# Designing a minibinder for an Arm DNA-binding domain

The target is an Arm DNA-binding domain-containing protein from Flavobacteriaceae, possibly just one domain of it. Its site joins a helix to neighboring strands, with hydrophobic side chains in the middle and charged ones around the rim.

Target sequence: MKNAVSFGIIFTPKLSKAKNGTAPLYARITVNGERIELSLKRRITLSLWNEKRSRLKGYSEESLQVNKSLDRIFNKIYEAFRQLQEENKHLSAKSHSLKISKTI

Starting binder, 87 residues: MKKLSREVLERLARLFLRNYRYLRNNRDARRAFFDAMDELFEEGSDEALIVFLKFQLAFRLFRRQSDDEFEEFFERAFSELYRYYDA

Folding the sequences together gives this model.
């Protein structure tokens, strides 16, 4: 099922809300060309942010702790998508699915 | 330190459930609703954040469910969310 639903996750600071060298961090989730932006409720120092890697630079305790949190959040977002996609797949497969709401 | 309380969440859930048919059909209204929720949600666990994401994903994935099935999904999702703000 290679072309059923496209799904992407990146983390990026919102530069339009930058202040004092920091900016709030968001997850950008793309689903079939539509975008969701989800605030991660934290700010990061822009000079430490590696945009290509979607992670903080360096090996300070703060950088390691934040990056571990981002790894955890990435996995949780992906898991949420897979759970909902599985529920929706029963409907989209032309099945006579009767109980999609019970799997939430 | 927190602006979001269970009572505020319950009011938001009622507004959502009264208006979800409109939200299903109006992208701008949906964006405004979730922007407002995001402003009220200043602190939270990863679990609460994921429940908010599930709300937004449902509008993109559950296009063929009946209004009753859609409402039931969101009622359960709001109940799950309350647990992170009631405990």
């Amino acid at each position: 099922m290679k072309n059923a639903v496209s799904f992407g996750i990146i983390f990026t600071p919102k530069l339009s809300k930058a202040k004092n060298g920091t900016a709030p961090l968001y997850a950008r989730i793309t689903v079939n060309g539509e975008r969701i932006e989800l605030s991660l409720k934290r700010r990061i120092t822009l000079s430490l942010w590696n945009e290509k890697r979607s992670r903080l630079k360096g090996y300070s305790e703060e950088s390691l702790q934040v990056n571990k949190s981002l790894d955890r959040i990435f996995n949780k977002i992906y898991e949420a998508f897979r759970q909902l996609q599985e529920e929706n797949k029963h409907l989209s497969a032309k099945s006579h699915s009767l109980k999609i709401s019970k799997t939430i | 330190m927190k602006k979001l309380s269970r009572e505020v969440l319950e009011r938001l859930a009622r507004l959502f459930l009264r208006n979800y048919r409109y939200l299903r059909n109006n992208r701008d209204a949906r964006r405004a609703f979730f922007d407002a929720m995001d402003e009220l949600f200043e602190e939270g666990s990863d679990e609460a954040l994921i429940v908010f994401l599930k709300f937004q994903l449902a509008f993109r994935l559950f296009r063929r469910q009946s209004d009753d099935e859609f409402e039931e999904f969101f009622e359960r999702a709001f109940s799950e969310l309350y647990r992170y703000y009631d405990a």

Every structure and binding outcome here is computed, and none is measured. Each design makes swaps in the best binder so far, the incumbent, and is compared with it. Target residues are always labeled as such; all others are the binder's.

## Helix 3 and its flanks

We begin with E47D+K54Y. In helix 3, E47 forms a salt bridge with target K76, while K54 lies against target A80 and L84 and hydrogen-bonds to target Q83. The variant is predicted to bind more weakly than the incumbent. No reliable pose emerges. Aspartate may fall short of the lysine, or tyrosine may fit poorly where a flexible chain lay.

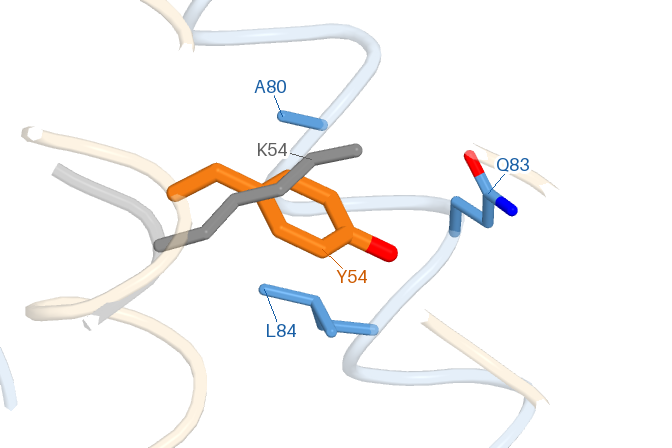
K54Y beside target A80, Q83 and L84, with the old side chain gray, the new one orange and target residues blue. Each close-up shows one of several predicted models, with close polar atoms joined by dashes; only those that persist from model to model count as bonds in the text.

E47K+L57K changes the same salt bridge and a leucine touching target I36 and L84. Per the model, binding moves sharply downward. The placement is uncertain, but both swaps are suspect: one could put like charges together, and the other could bury a charge.

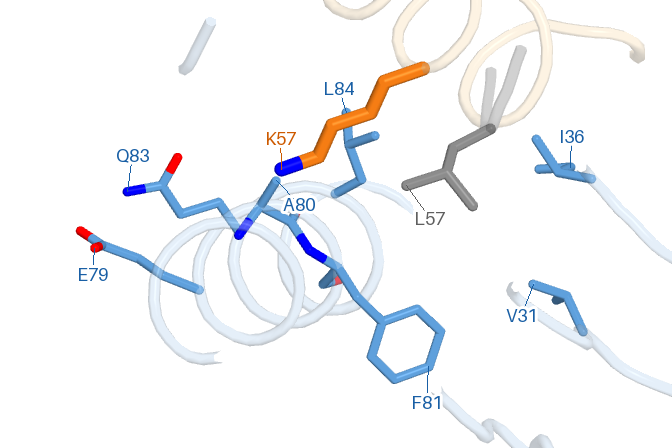
L57K laid onto the earlier design's pose, near target V31, I36, F81 and L84.

E42A+E72F alters a loop residue that grazes target K41 and a helix 4 residue with no steady contact. The predicted outlook is neutral. A42 still grazes target K41, and F72 only brushes target L91. The backbone hydrogen bonds of D38 and F41 to target K41 go, as does D46's packing on target K76, at no apparent net cost. Both swapped positions seem peripheral, and the incumbent stays.

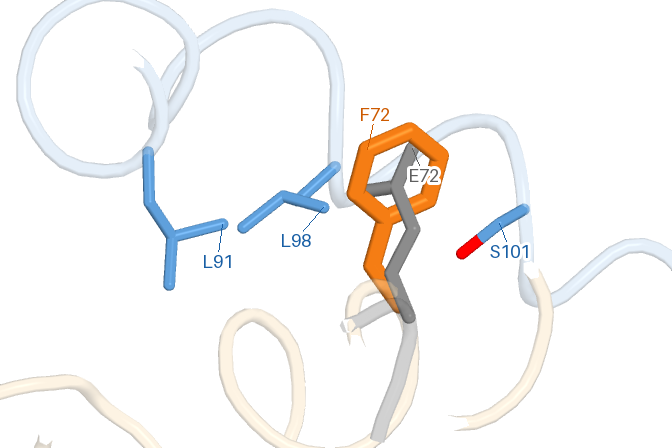
E72F near target L91, L98 and S101, with the old binder laid onto the new pose.

In I50M+L61Y, I50 starts against target K76 and I77, while L61 touches target L84 and makes a backbone hydrogen bond to target N88. With these swaps, the target is predicted to be engaged less well. There is no dependable pose to inspect; the longer methionine or bulkier tyrosine may disturb a close fit.

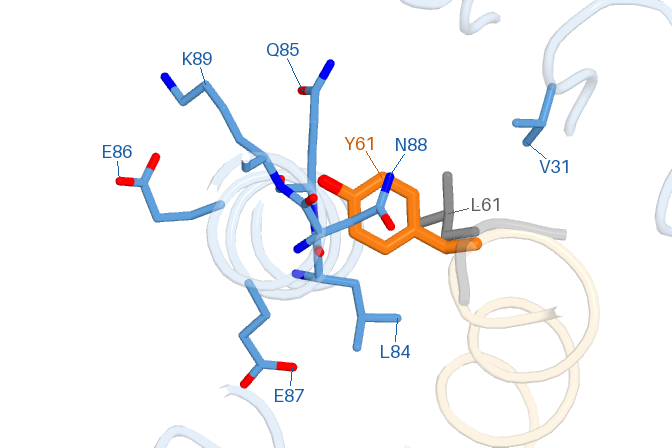
L61Y laid onto the earlier design's pose, near target V31, L84 and N88.

K54A+L57M replaces both neighbors of target L84 in the middle of helix 3. The computed verdict is a large loss, with no trustworthy pose. Alanine cannot supply lysine's long aliphatic stem or its hydrogen bond to target Q83, and methionine, though hydrophobic, may not reproduce leucine's branched shape.

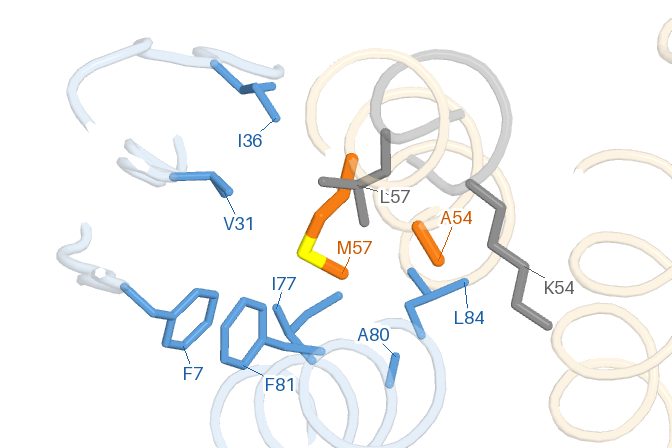
L57M and K54A among target V31, I36, A80, F81 and L84.

L57K+F62Y pairs the lysine swap with a change just past helix 3, where F62 rests on target L84, E87 and N88. This variant is expected to bind far more weakly. Again the pose is unresolved. Every swap of L57 accompanies a large drop, suggesting that leucine matters here, although it is never changed alone.

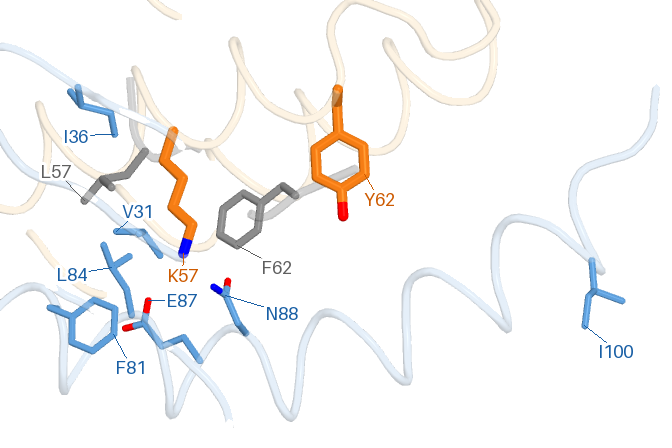
L57K and F62Y near target I36, F81, L84, E87 and N88.

## The end of helix 3 and the turn into helix 4

Next comes R60P+Q65L. R60 lies against target E34 and I36, forms a salt bridge with the former, and hydrogen-bonds to the backbone of target R35. Q65, in the loop, touches target L91. Modelled binding moves upward, and this design becomes the incumbent. P60 gives up the polar bonds and sits against target V31 and E34, L61 also reaches target V31, and L65 stays on target L91. A compact proline may let the helix end settle closer, while leucine may be the better partner for another leucine. The credit cannot be divided.

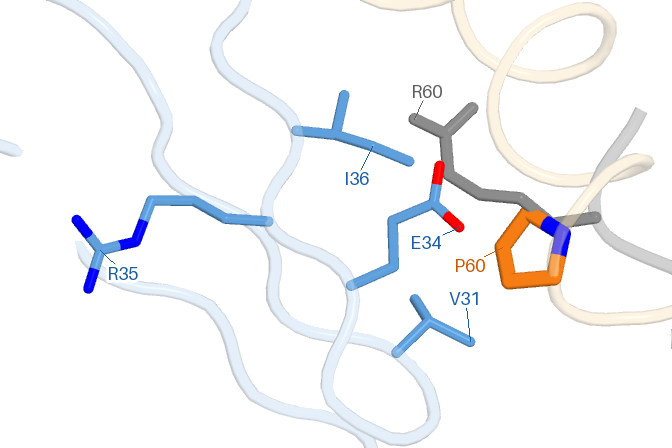
R60P beside target V31, E34, R35 and I36.

E69D+F73V changes helix 4, where E69 skims target L91 and S95, and F73 now meets target L84 and E87. The predicted outlook is positive, and both swaps are carried forward. D69 has no steady contact, and V73 touches target I104. The contacts do not explain the gain well; smaller side chains may relieve crowding.

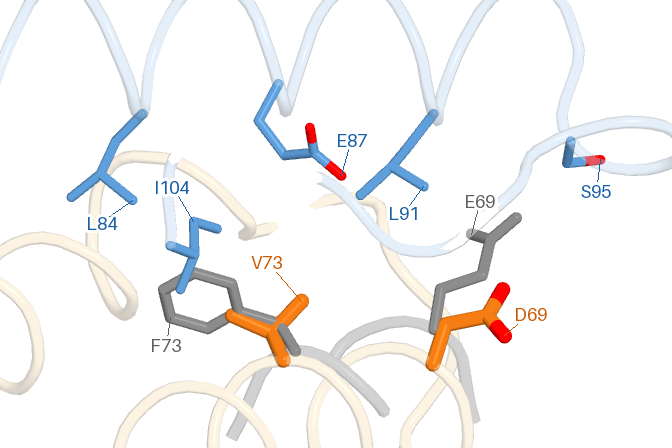
F73V and E69D near target L84, E87, L91, S95 and I104.

## The hydrophobic center and its edge

In L53A+L61I, L53 starts against target I29, L38 and I77, bridging strands and helix. L61 touches target V31, F81 and L84 and keeps its backbone bond to target N88. The target is predicted to be engaged far less well, and no reliable pose results. Alanine probably leaves a central cavity, though this pair alone cannot separate the swaps.

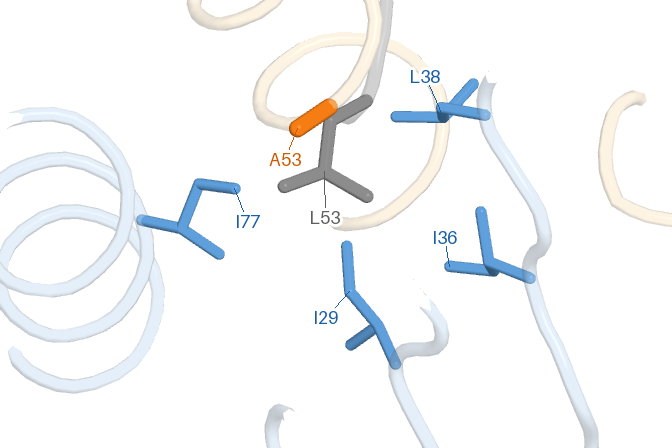
L53A among target I29, I36, L38 and I77.

I50T+F62V replaces an isoleucine on target I73, K76 and I77 and the ring on target L84, E87 and N88. The computed verdict is a large loss. The binder cannot be placed with confidence. Both swaps remove hydrophobic surface, which plausibly loosens the hold at either end of the target helix.

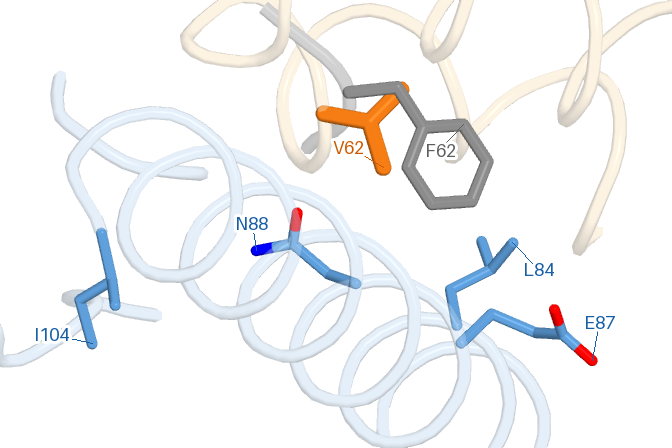
F62V near target L84, E87, N88 and I104.

F62S+V73I removes that ring again and enlarges the valine touching target I104. The variant is predicted to bind more weakly. S62 hydrogen-bonds to target N88, I73 shifts to target L91, and E39 loses a salt bridge with target K17. A small polar side chain seems a poor substitute for broad aromatic packing.

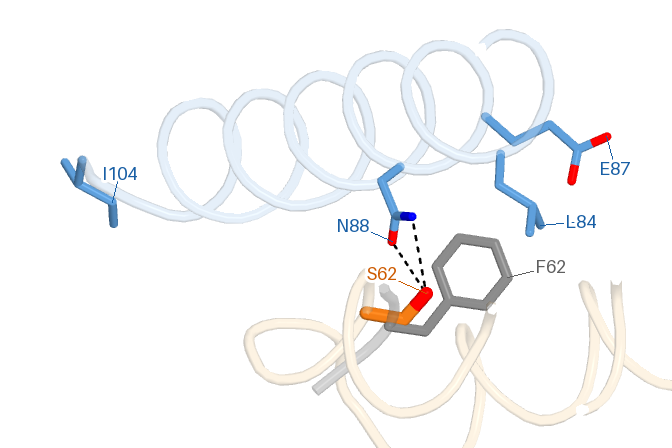
F62S near target L84, E87, N88 and I104.

## The side facing the strands

F52M+P60F changes a helix 3 ring on target L38 and the proline on target V31 and E34. Per the model, binding moves downward. M52 hardly reaches target L38. F60 adds target I36, and L57 and L61 gain target F81 and V5, respectively. However, R27 loses packing on target E34, F62 on target E87, and E39 its bridge to target K17. The larger ring may shift the binder, trading established contacts for new ones.

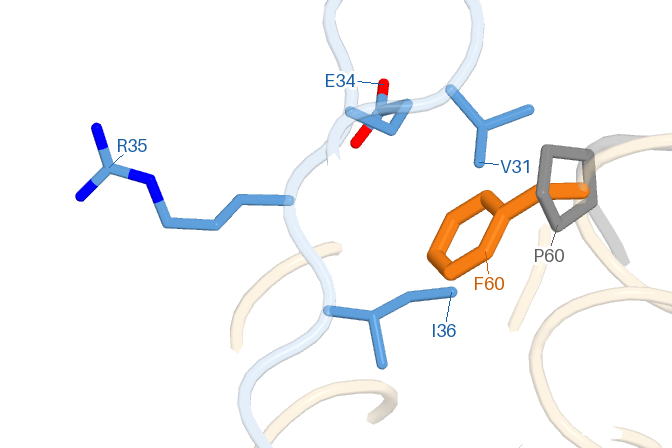
P60F beside target V31, E34, R35 and I36.

P60F+R76T repeats that swap and replaces a helix 4 arginine that just reaches target I100 and S101. The predicted outlook is strongly negative. F60 touches target E34 and I36 but not target V31, and T76 has no steady partner. D38, L57 and L65 gain contacts, but R27 and D46 lose packing and K54 loses its bond to target Q83. Both P60F designs suggest that bulk here unsettles the wider interface.

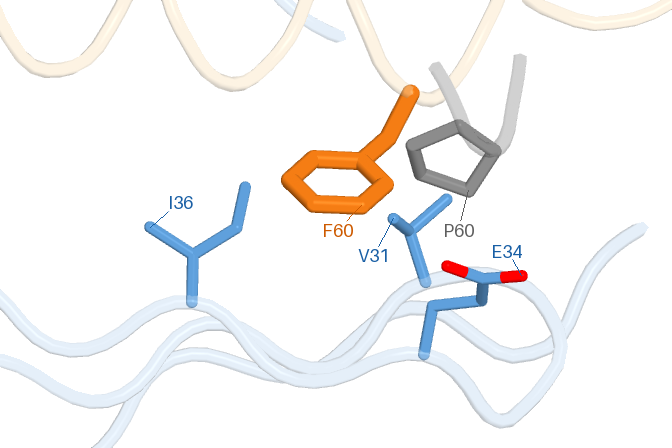
P60F beside target V31, E34 and I36.

R27F+R76N changes the same helix 4 arginine, plus a helix 2 arginine that lies against target E34 and forms a salt bridge with it. The target is predicted to be engaged less well. F27 keeps the packing but cannot pair with the charge, and N76 makes no steady contact. The lost bridge is a likely cause, though losing R76 may contribute.

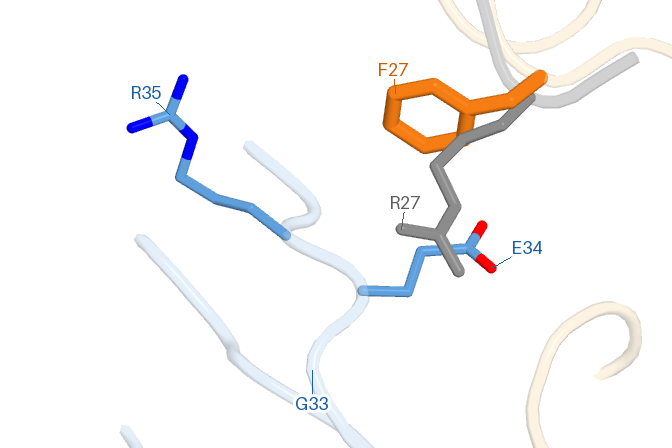
R27F beside target G33, E34 and R35.

L49A+F52I shrinks two helix 3 residues that rest on target L40 and L38, respectively. The computed verdict is a loss. A49 only grazes target L38, and I52 has no lasting contact. D46 loses its links to target R72 and K76, and E39 its bridge to target K17. Hydrophobic packing here probably also holds nearby charges in register.

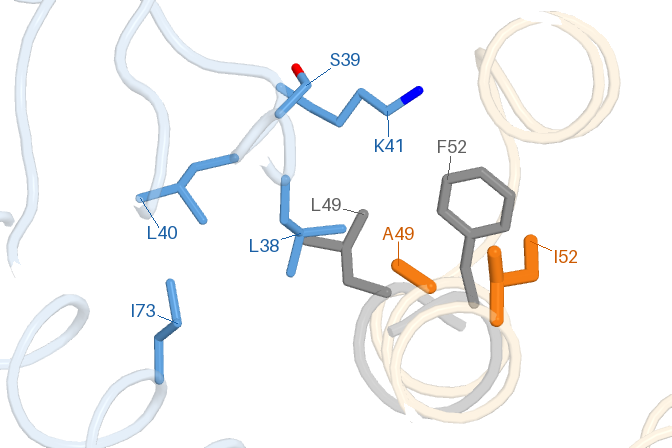
L49A and F52I near target L38, S39, L40, K41 and I73.

## Helix 3's tip and helix 4

L61I+A77L alters the leucine on target V31, F81 and L84 and a helix 4 alanine that brushes target I104. The variant is expected to bind more strongly, and it becomes the incumbent. I61 trades target V31 for packing on target N88, keeping its other contacts and backbone bond. P60 gains a backbone hydrogen bond to target N32, while L57 leaves target I36. L77 has no steady target contact, so any benefit from it is probably indirect. Since L61I is tolerated here, L53A is the likelier cause of their joint drop earlier.

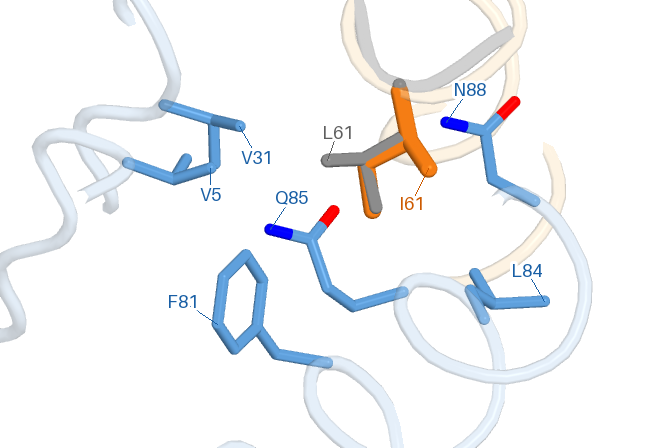
L61I near target V5, V31, F81, L84, Q85 and N88.

## What this target wants

The best design carries R60P+L61I+Q65L+E69D+F73V+A77L. It is predicted to bind far better than the start, with a confidently modelled interface.

Its sequence: MKKLSREVLERLARLFLRNYRYLRNNRDARRAFFDAMDELFEEGSDEALIVFLKFQLAFPIFRRLSDDDFEEVFERLFSELYRYYDA

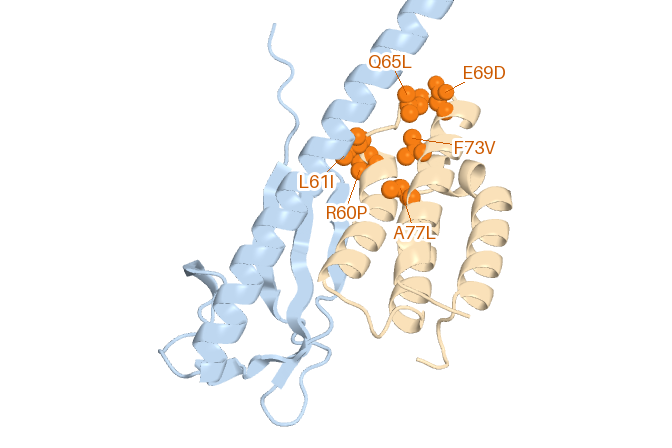
The whole final complex, target pale blue and binder pale orange, with side chains that differ from the start as orange spheres.

Since all swaps come in pairs, individual preferences remain inferences. The predictions favor a hydrophobic face on helix 3: L49 and F52 on target L40 and L38, I50 and L53 on target I77, and L57 on target L84. Toward its end they favor compact P60 by target V31, branched I61 on target F81, aromatic F62 over target L84, and aliphatic L65 on target L91.

At the rim, they favor keeping acidic D46 and E47 opposite target R72 and K76, acidic D38 by target K41, and basic R27 by target E34. K54 reaches target Q83, and R76 now pairs with target E87. The predictions argue against shrinking the central hydrophobic residues, placing a charge at binder position 57, putting a large ring at binder position 60, or removing the ring of F62.